The target is the small subunit of a bacterial NADH-dependent nitrite reductase: MTEWQRVCELDALVPDRGAAALIGGHQVALFRLSDSGEVHAVDHLDPFSHANVMARGLVGSRKGTPTVASPMHKQSFDLLTGQCLDDPEVSLQVWPTRVSDGWVEVQVEARSGAA

The starting binder is a 126-residue nanobody: QVQLQESGGGLVQAGGSLRLSCAASGRDFIPLRMGWYRQAPGKEREFVATISRRGRTDYADSVKGRFTISRDNAKNTVYLQMNSLKPEDTAVYYCAAEVLLIEDGTPIILVGKLYWGQGTQVTVSS

Backbone model:
Amino acid sequence: MTEWQRVCELDALVPDRGAAALIGGHQVALFRLSDSGEVHAVDHLDPFSHANVMARGLVGSRKGTPTVASPMHKQSFDLLTGQCLDDPEVSLQVWPTRVSDGWVEVQVEARSGAA
Amino acid sequence: QVQLQESGGGLVQAGGSLRLSCAASGRDFIPLRMGWYRQAPGKEREFVATISRRGRTDYADSVKGRFTISRDNAKNTVYLQMNSLKPEDTAVYYCAAEVLLIEDGTPIILVGKLYWGQGTQVTVSS
Repeated sequence: MTEWQRVCELDALVPDRGAAALIGGHQVALFRLSDSGEVHAVDHLDPFSHANVMARGLVGSRKGTPTVASPMHKQSFDLLTGQCLDDPEVSLQVWPTRVSDGWVEVQVEARSGAA
Repeated sequence: QVQLQESGGGLVQAGGSLRLSCAASGRDFIPLRMGWYRQAPGKEREFVATISRRGRTDYADSVKGRFTISRDNAKNTVYLQMNSLKPEDTAVYYCAAEVLLIEDGTPIILVGKLYWGQGTQVTVSS
């Protein structure tokens, strides 16, 4: 079952600048947003370049929806859903996040030990 | 790469005081939560105290009121002021830290990884 994983204290994240976290075998890009105070977690792997770079992406907004643009190819992704705004057939994995007692927590399914 | 070095241990009589220090050094890192643990002979390593980067502290019940953890972020150093020492406080004291690594400008968090010092002996004689 998927449990909440403590990743870091909120103050470790610089607003509007991403950080990469290695959680349960996943490379996760975390974004603390200055305007909402929310934290979002998406796959660090850029699906277009196939490189782990999304934490270096540029945070933005489109019609009130927070976005991140890939540093490699500048495609933008919705931080809530993971959907690429430039190609509806492409998306990033997203994970639930919360801030609890000053800690950023992420609900990442641990990679199965089945193999 | 990231190294923690404790100092300040030694032999002291019961009721005395010691101050431990632990400096974190290396390239391209920022210490986050830092803390102290101790291990007496034949026992498991146990938690003593932690301090967040903002200065929020937490202590084991056995040391509350006698020990004070503090830090100097400019020096990447954590301190443990130990007062009213008892023979039961005899142990090797280890510094531990969570860190934020900086790789090509990207902050990286290795969840669950603690960096450890080599330990410093504290001996409290009766």

The site centres on target strands Q5–E9 and A19–I23, together with A12, A55, R56, W103 and nearby loops. The nanobody's CDR3 pairs with target A20 and L22 through backbone hydrogen bonds, while CDR1 and CDR2 lie near E9, D11 and W103. Numbering is sequential along each chain and follows no antibody scheme. Both the structures and the effects of every swap are computed, not measured. Each mutant is compared with the baseline, the best design so far, and all swaps are in the binder.

## Mutant 1: L100D and I109L

In CDR3, L100 grazes target A12, while I109 rests against V7, C8 and A21 and bonds to the backbone of A20 and L22. Swapping them for aspartate and leucine brings a large predicted loss. The binder has no reliable placement, so neither the new charge nor the altered branching can be singled out.

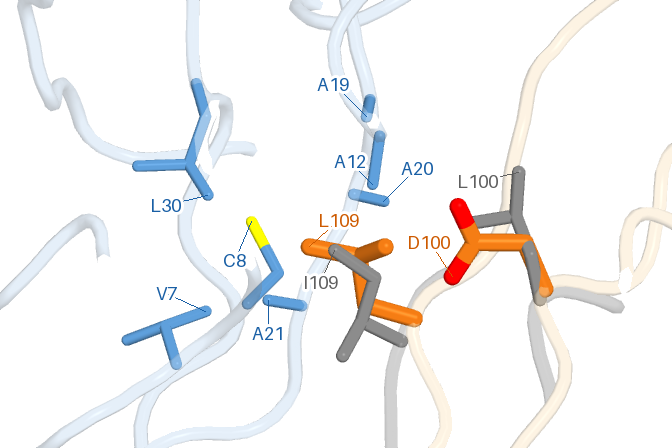
I109L and L100D near target V7, C8, A12 and A21, with old side chains gray, new ones orange and target residues blue. Each close-up shows one of several predicted models, with close polar atoms joined by dashes; a bond that most other predictions lack is treated as absent in the text.

## Mutant 2: T106A

T106 in CDR3, which lies against target R56, is shortened to alanine. The predicted loss is large, and no dependable pose remains. Alanine may offer too little surface to hold this part of the loop against the arginine.

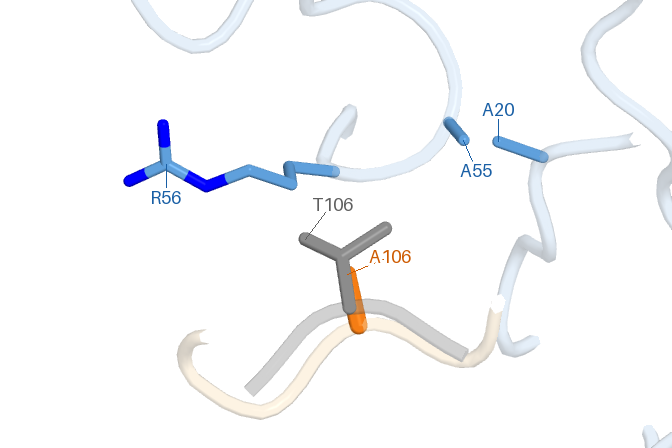
T106A beside target A20, A55 and R56.

## Mutant 3: S52H and I108T

S52 in CDR2 brushes target E9, and I108 in CDR3 brushes A20. Histidine and threonine in their places give a predicted loss. The binding geometry becomes uncertain, and such faint original contacts do not explain why.

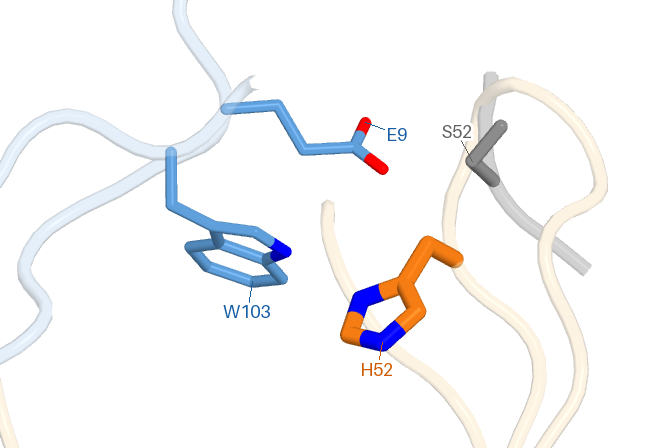
S52H near target E9 and W103.

## Mutant 4: T106Y and I109M

Tyrosine replaces T106 beside target R56, and methionine replaces I109 over V7, C8 and A21. A large predicted loss follows, with no trustworthy pose. The bulky ring or the more flexible methionine could disturb CDR3's fit, but their effects cannot be separated.

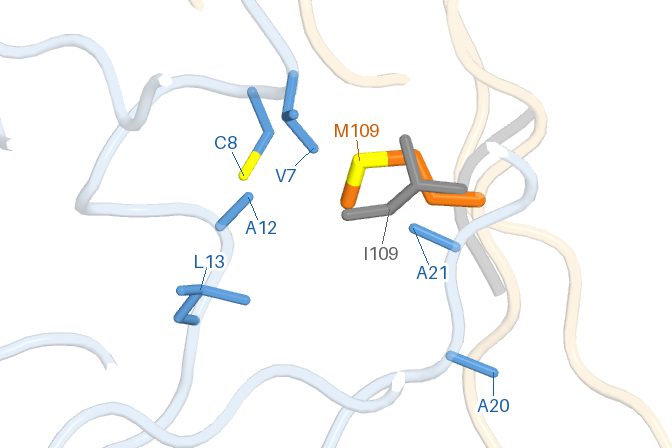
I109M among target V7, C8, A20 and A21.

## Mutant 5: R33V

R33 in CDR1 forms a salt bridge with target E9 and leans on W103. Swapping it for valine yields a large predicted gain and sets a new baseline.

V33 keeps the W103 contact. Binder S52 now also meets that ring, and both S52 and the R53 backbone hydrogen-bond to E9, although binder L32 leaves A12. The compact valine probably lets CDR2 settle against E9, an arrangement apparently worth more than the salt bridge.

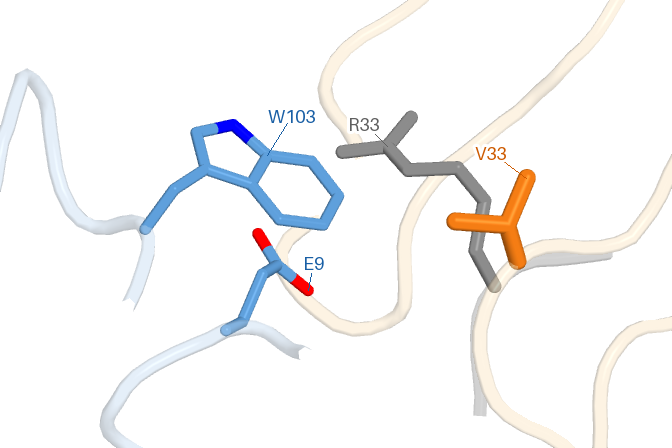
R33V beside target E9 and W103.

## Mutant 6: T106E

Glutamate takes the place of T106 against target R56. The prediction hardly moves, and threonine stays. E106 retains the packing, forms a salt bridge with that arginine and hydrogen-bonds to target H44. The cost of stripping water from the carboxylate may cancel these additions.

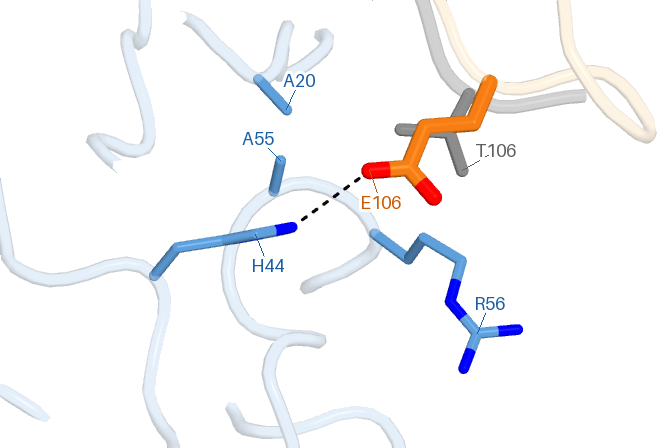
T106E near target H44 and R56.

## Mutant 7: S52N and R56H

Binder S52 bonds to target E9 and touches W103, while binder R56, also in CDR2, skims D101 and W103. Asparagine and histidine here produce a large predicted loss. N52 still bonds to E9, but H56 finds no stable partner, and the backbones of binder R53 and R54 release E9. Either swap may displace the loop.

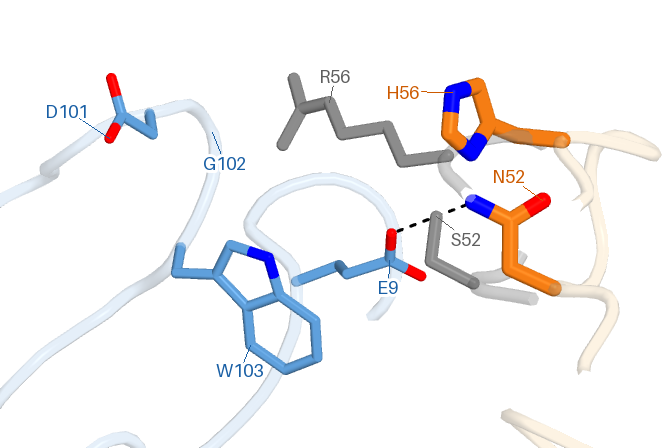
S52N and R56H near target E9, D101 and W103.

## Mutant 8: R53K and R56K

Lysines replace binder R53, whose backbone bonds to target E9, and binder R56, at the edge of D101 and W103. The result is a predicted tie, so both arginines remain. K53 preserves the backbone bond, which needs no particular side chain. K56 forms a salt bridge with D101, perhaps offsetting the loss of S52's contact with W103 and R54's backbone bond to E9.

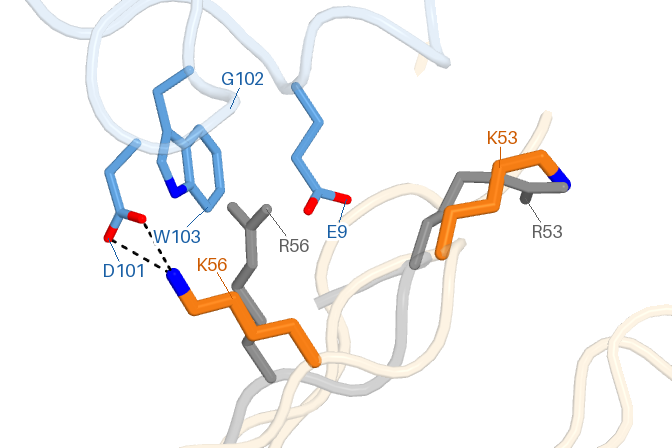
R53K and R56K near target E9, D101 and W103.

## Mutant 9: L100M and L110T

In CDR3, L100 only just reaches target A12, and L110 sits on L22. With methionine and threonine, respectively, the design shows a predicted gain, and both swaps carry forward. M100 lies more fully against A12 and T110 still meets L22, though binder V111 loses its packing there. Methionine's longer reach is a plausible cause, but neither swap is tested alone.

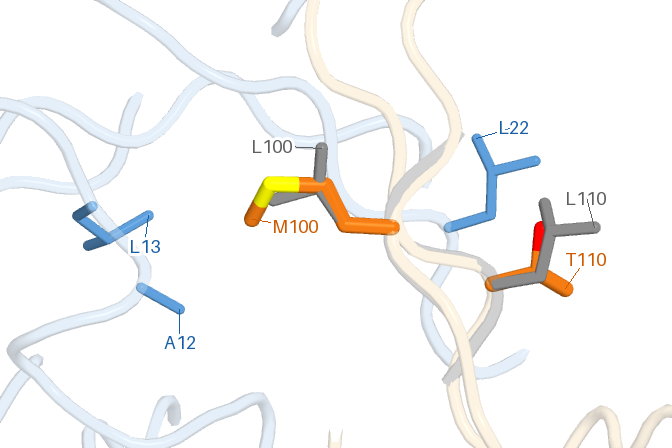
L100M and L110T with target A12, L13 and L22.

## Mutant 10: R54G and T106L

R54 in CDR2, which contacts target E9 and bonds to it through the backbone, becomes glycine. T106, against target R56, becomes leucine. A predicted gain makes this pair part of the baseline.

L106 spans target A55 and R56, and binder E103 and D104 gain backbone hydrogen bonds to that arginine. G54 keeps its bond to E9, while the binder's own R56 trades a salt bridge with D101 for one with E9. Broader nonpolar contact in CDR3 and less crowding in CDR2 could each contribute.

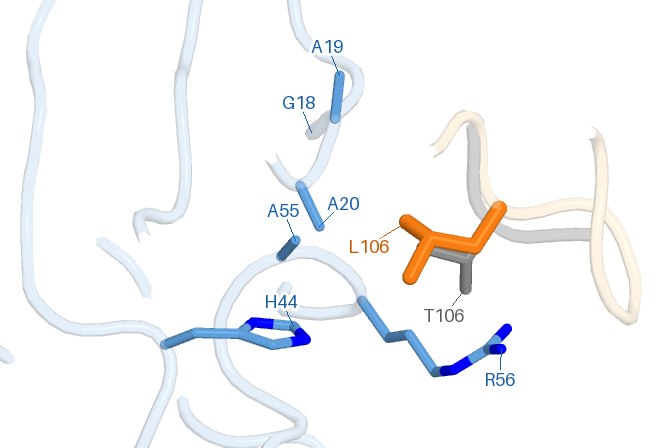
T106L beside target A55 and R56.

## Mutant 11: L106E and K113L

Glutamate replaces L106 on target A55 and R56, and leucine replaces K113, a CDR3 residue with no lasting target contact. Together they incur a predicted loss. L113 also stays unengaged. E106 bonds to target H44 and R56, but the A55 contact and the backbone bonds from E103 and D104 disappear, suggesting that leucine seats the loop better than a charge pair does.

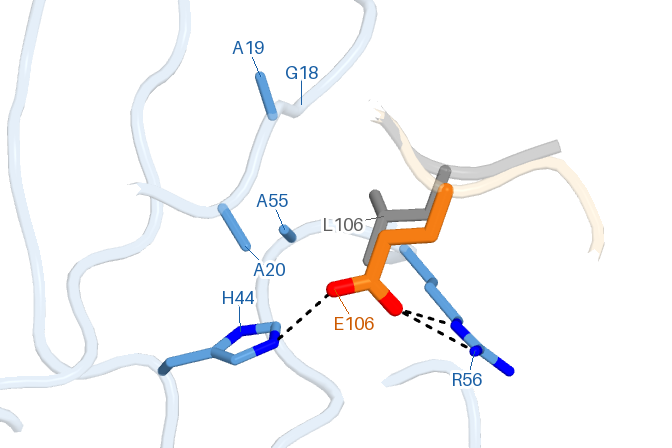
L106E near target H44, A55 and R56.

## Mutant 12: S52L and G54R

S52 and the G54 backbone both hydrogen-bond to target E9, and S52 also touches W103. Changing them to leucine and arginine ends in a predicted loss. L52 keeps the packing but cannot supply serine's hydrogen bond. R54 pairs with E9 and bonds to the D101 backbone, while binder R56 shifts from E9 to D101. Small residues seem to suit this stretch better.

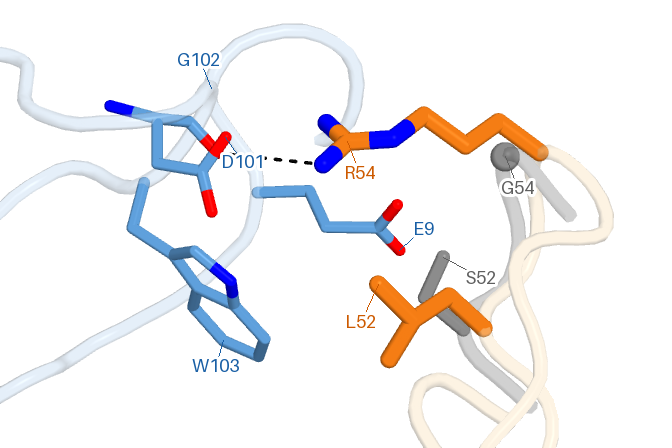
S52L and G54R around target E9, D101 and W103.

## Mutant 13: R56K

Binder R56, now in a salt bridge with target E9, is swapped for lysine. Neither a clear gain nor a loss is predicted, and arginine is kept. K56 pairs with target D101 instead, so either acidic partner appears to serve.

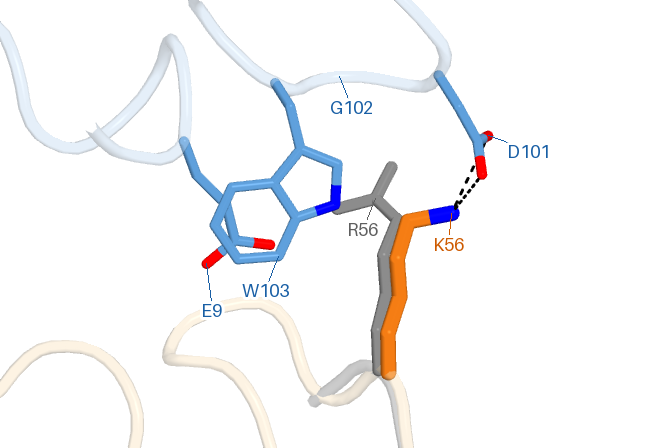
Binder R56K near target E9 and D101.

## Mutant 14: V33I and T110E

V33, on target W103, grows to isoleucine, and T110, on L22, becomes glutamate. Predicted binding is essentially unchanged, and the baseline stands. Both contacts persist, suggesting that position 33 has room for another carbon and position 110 tolerates a charge.

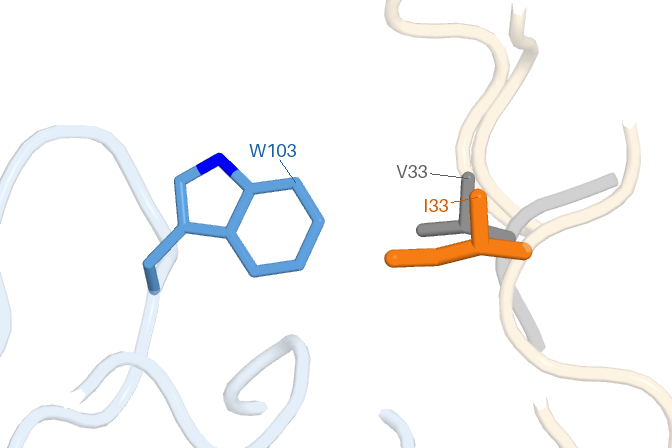
V33I against target W103.

## Mutant 15: L106V and P107Y

L106 covers target A55 and R56, while its neighbour P107 rests on A19 and pairs with the A20 backbone. Valine and tyrosine at these positions lead to a predicted loss. Y107 keeps proline's contacts and extends to target V14 and R17. V106 still touches target R56 but misses A55, and the E103 and D104 backbone bonds vanish. Valine may be too short, or removing proline may loosen the loop.

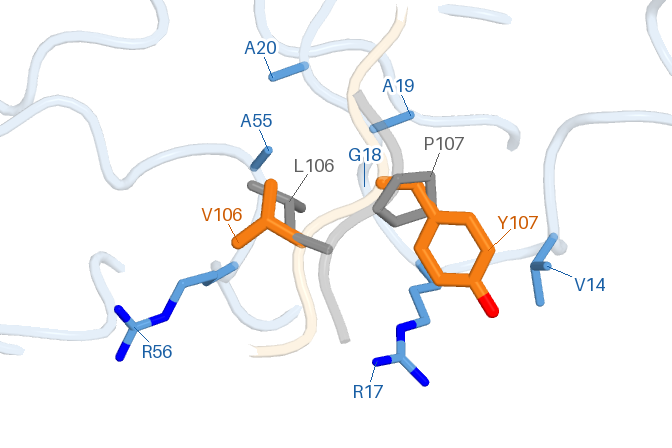
L106V and P107Y among target V14, R17, A19, A55 and R56.

## What the target asks of a binder

Mutant 10 ranks best overall. It carries R33V, R54G, L100M, T106L and L110T, and shows a large predicted gain over the start, with a confidently modelled interface.

Its sequence is: QVQLQESGGGLVQAGGSLRLSCAASGRDFIPLVMGWYRQAPGKEREFVATISRGGRTDYADSVKGRFTISRDNAKNTVYLQMNSLKPEDTAVYYCAAEVMLIEDGLPIITVGKLYWGQGTQVTVSS

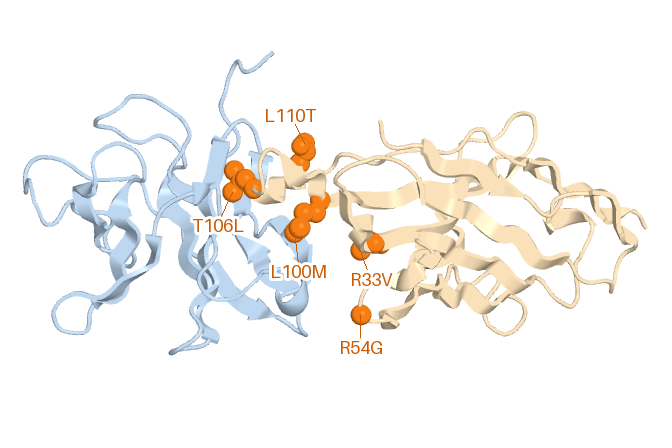
The final complex, with the target pale blue, the binder pale orange and side chains that differ from the start as orange spheres.

The predictions favor a CDR3 that pairs with the backbone of target A20 and L22 through P107, I109 and V111, whose nonpolar side chains cover A19, V7, C8 and I23. They prefer designs with leucine at 106, spanning target A55 and R56, and methionine at 100, reaching A12. Position 110 accepts polar or acidic residues.

Around target E9 and W103, they favor a compact hydrophobic residue at binder position 33, either valine or isoleucine, and a CDR2 that hydrogen-bonds to E9 through S52 and the backbone at 53 and 54. Glycine serves at 54, and arginine or lysine at 53 and 56.

The clearest things to avoid are arginine at 33 and alanine at 106. Larger residues at 52, aspartate at 100 and replacements for P107, I108 or I109 also accompany predicted losses, though only in paired swaps. An added salt bridge does not by itself ensure a predicted gain: close packing and intact backbone hydrogen bonds appear to matter more.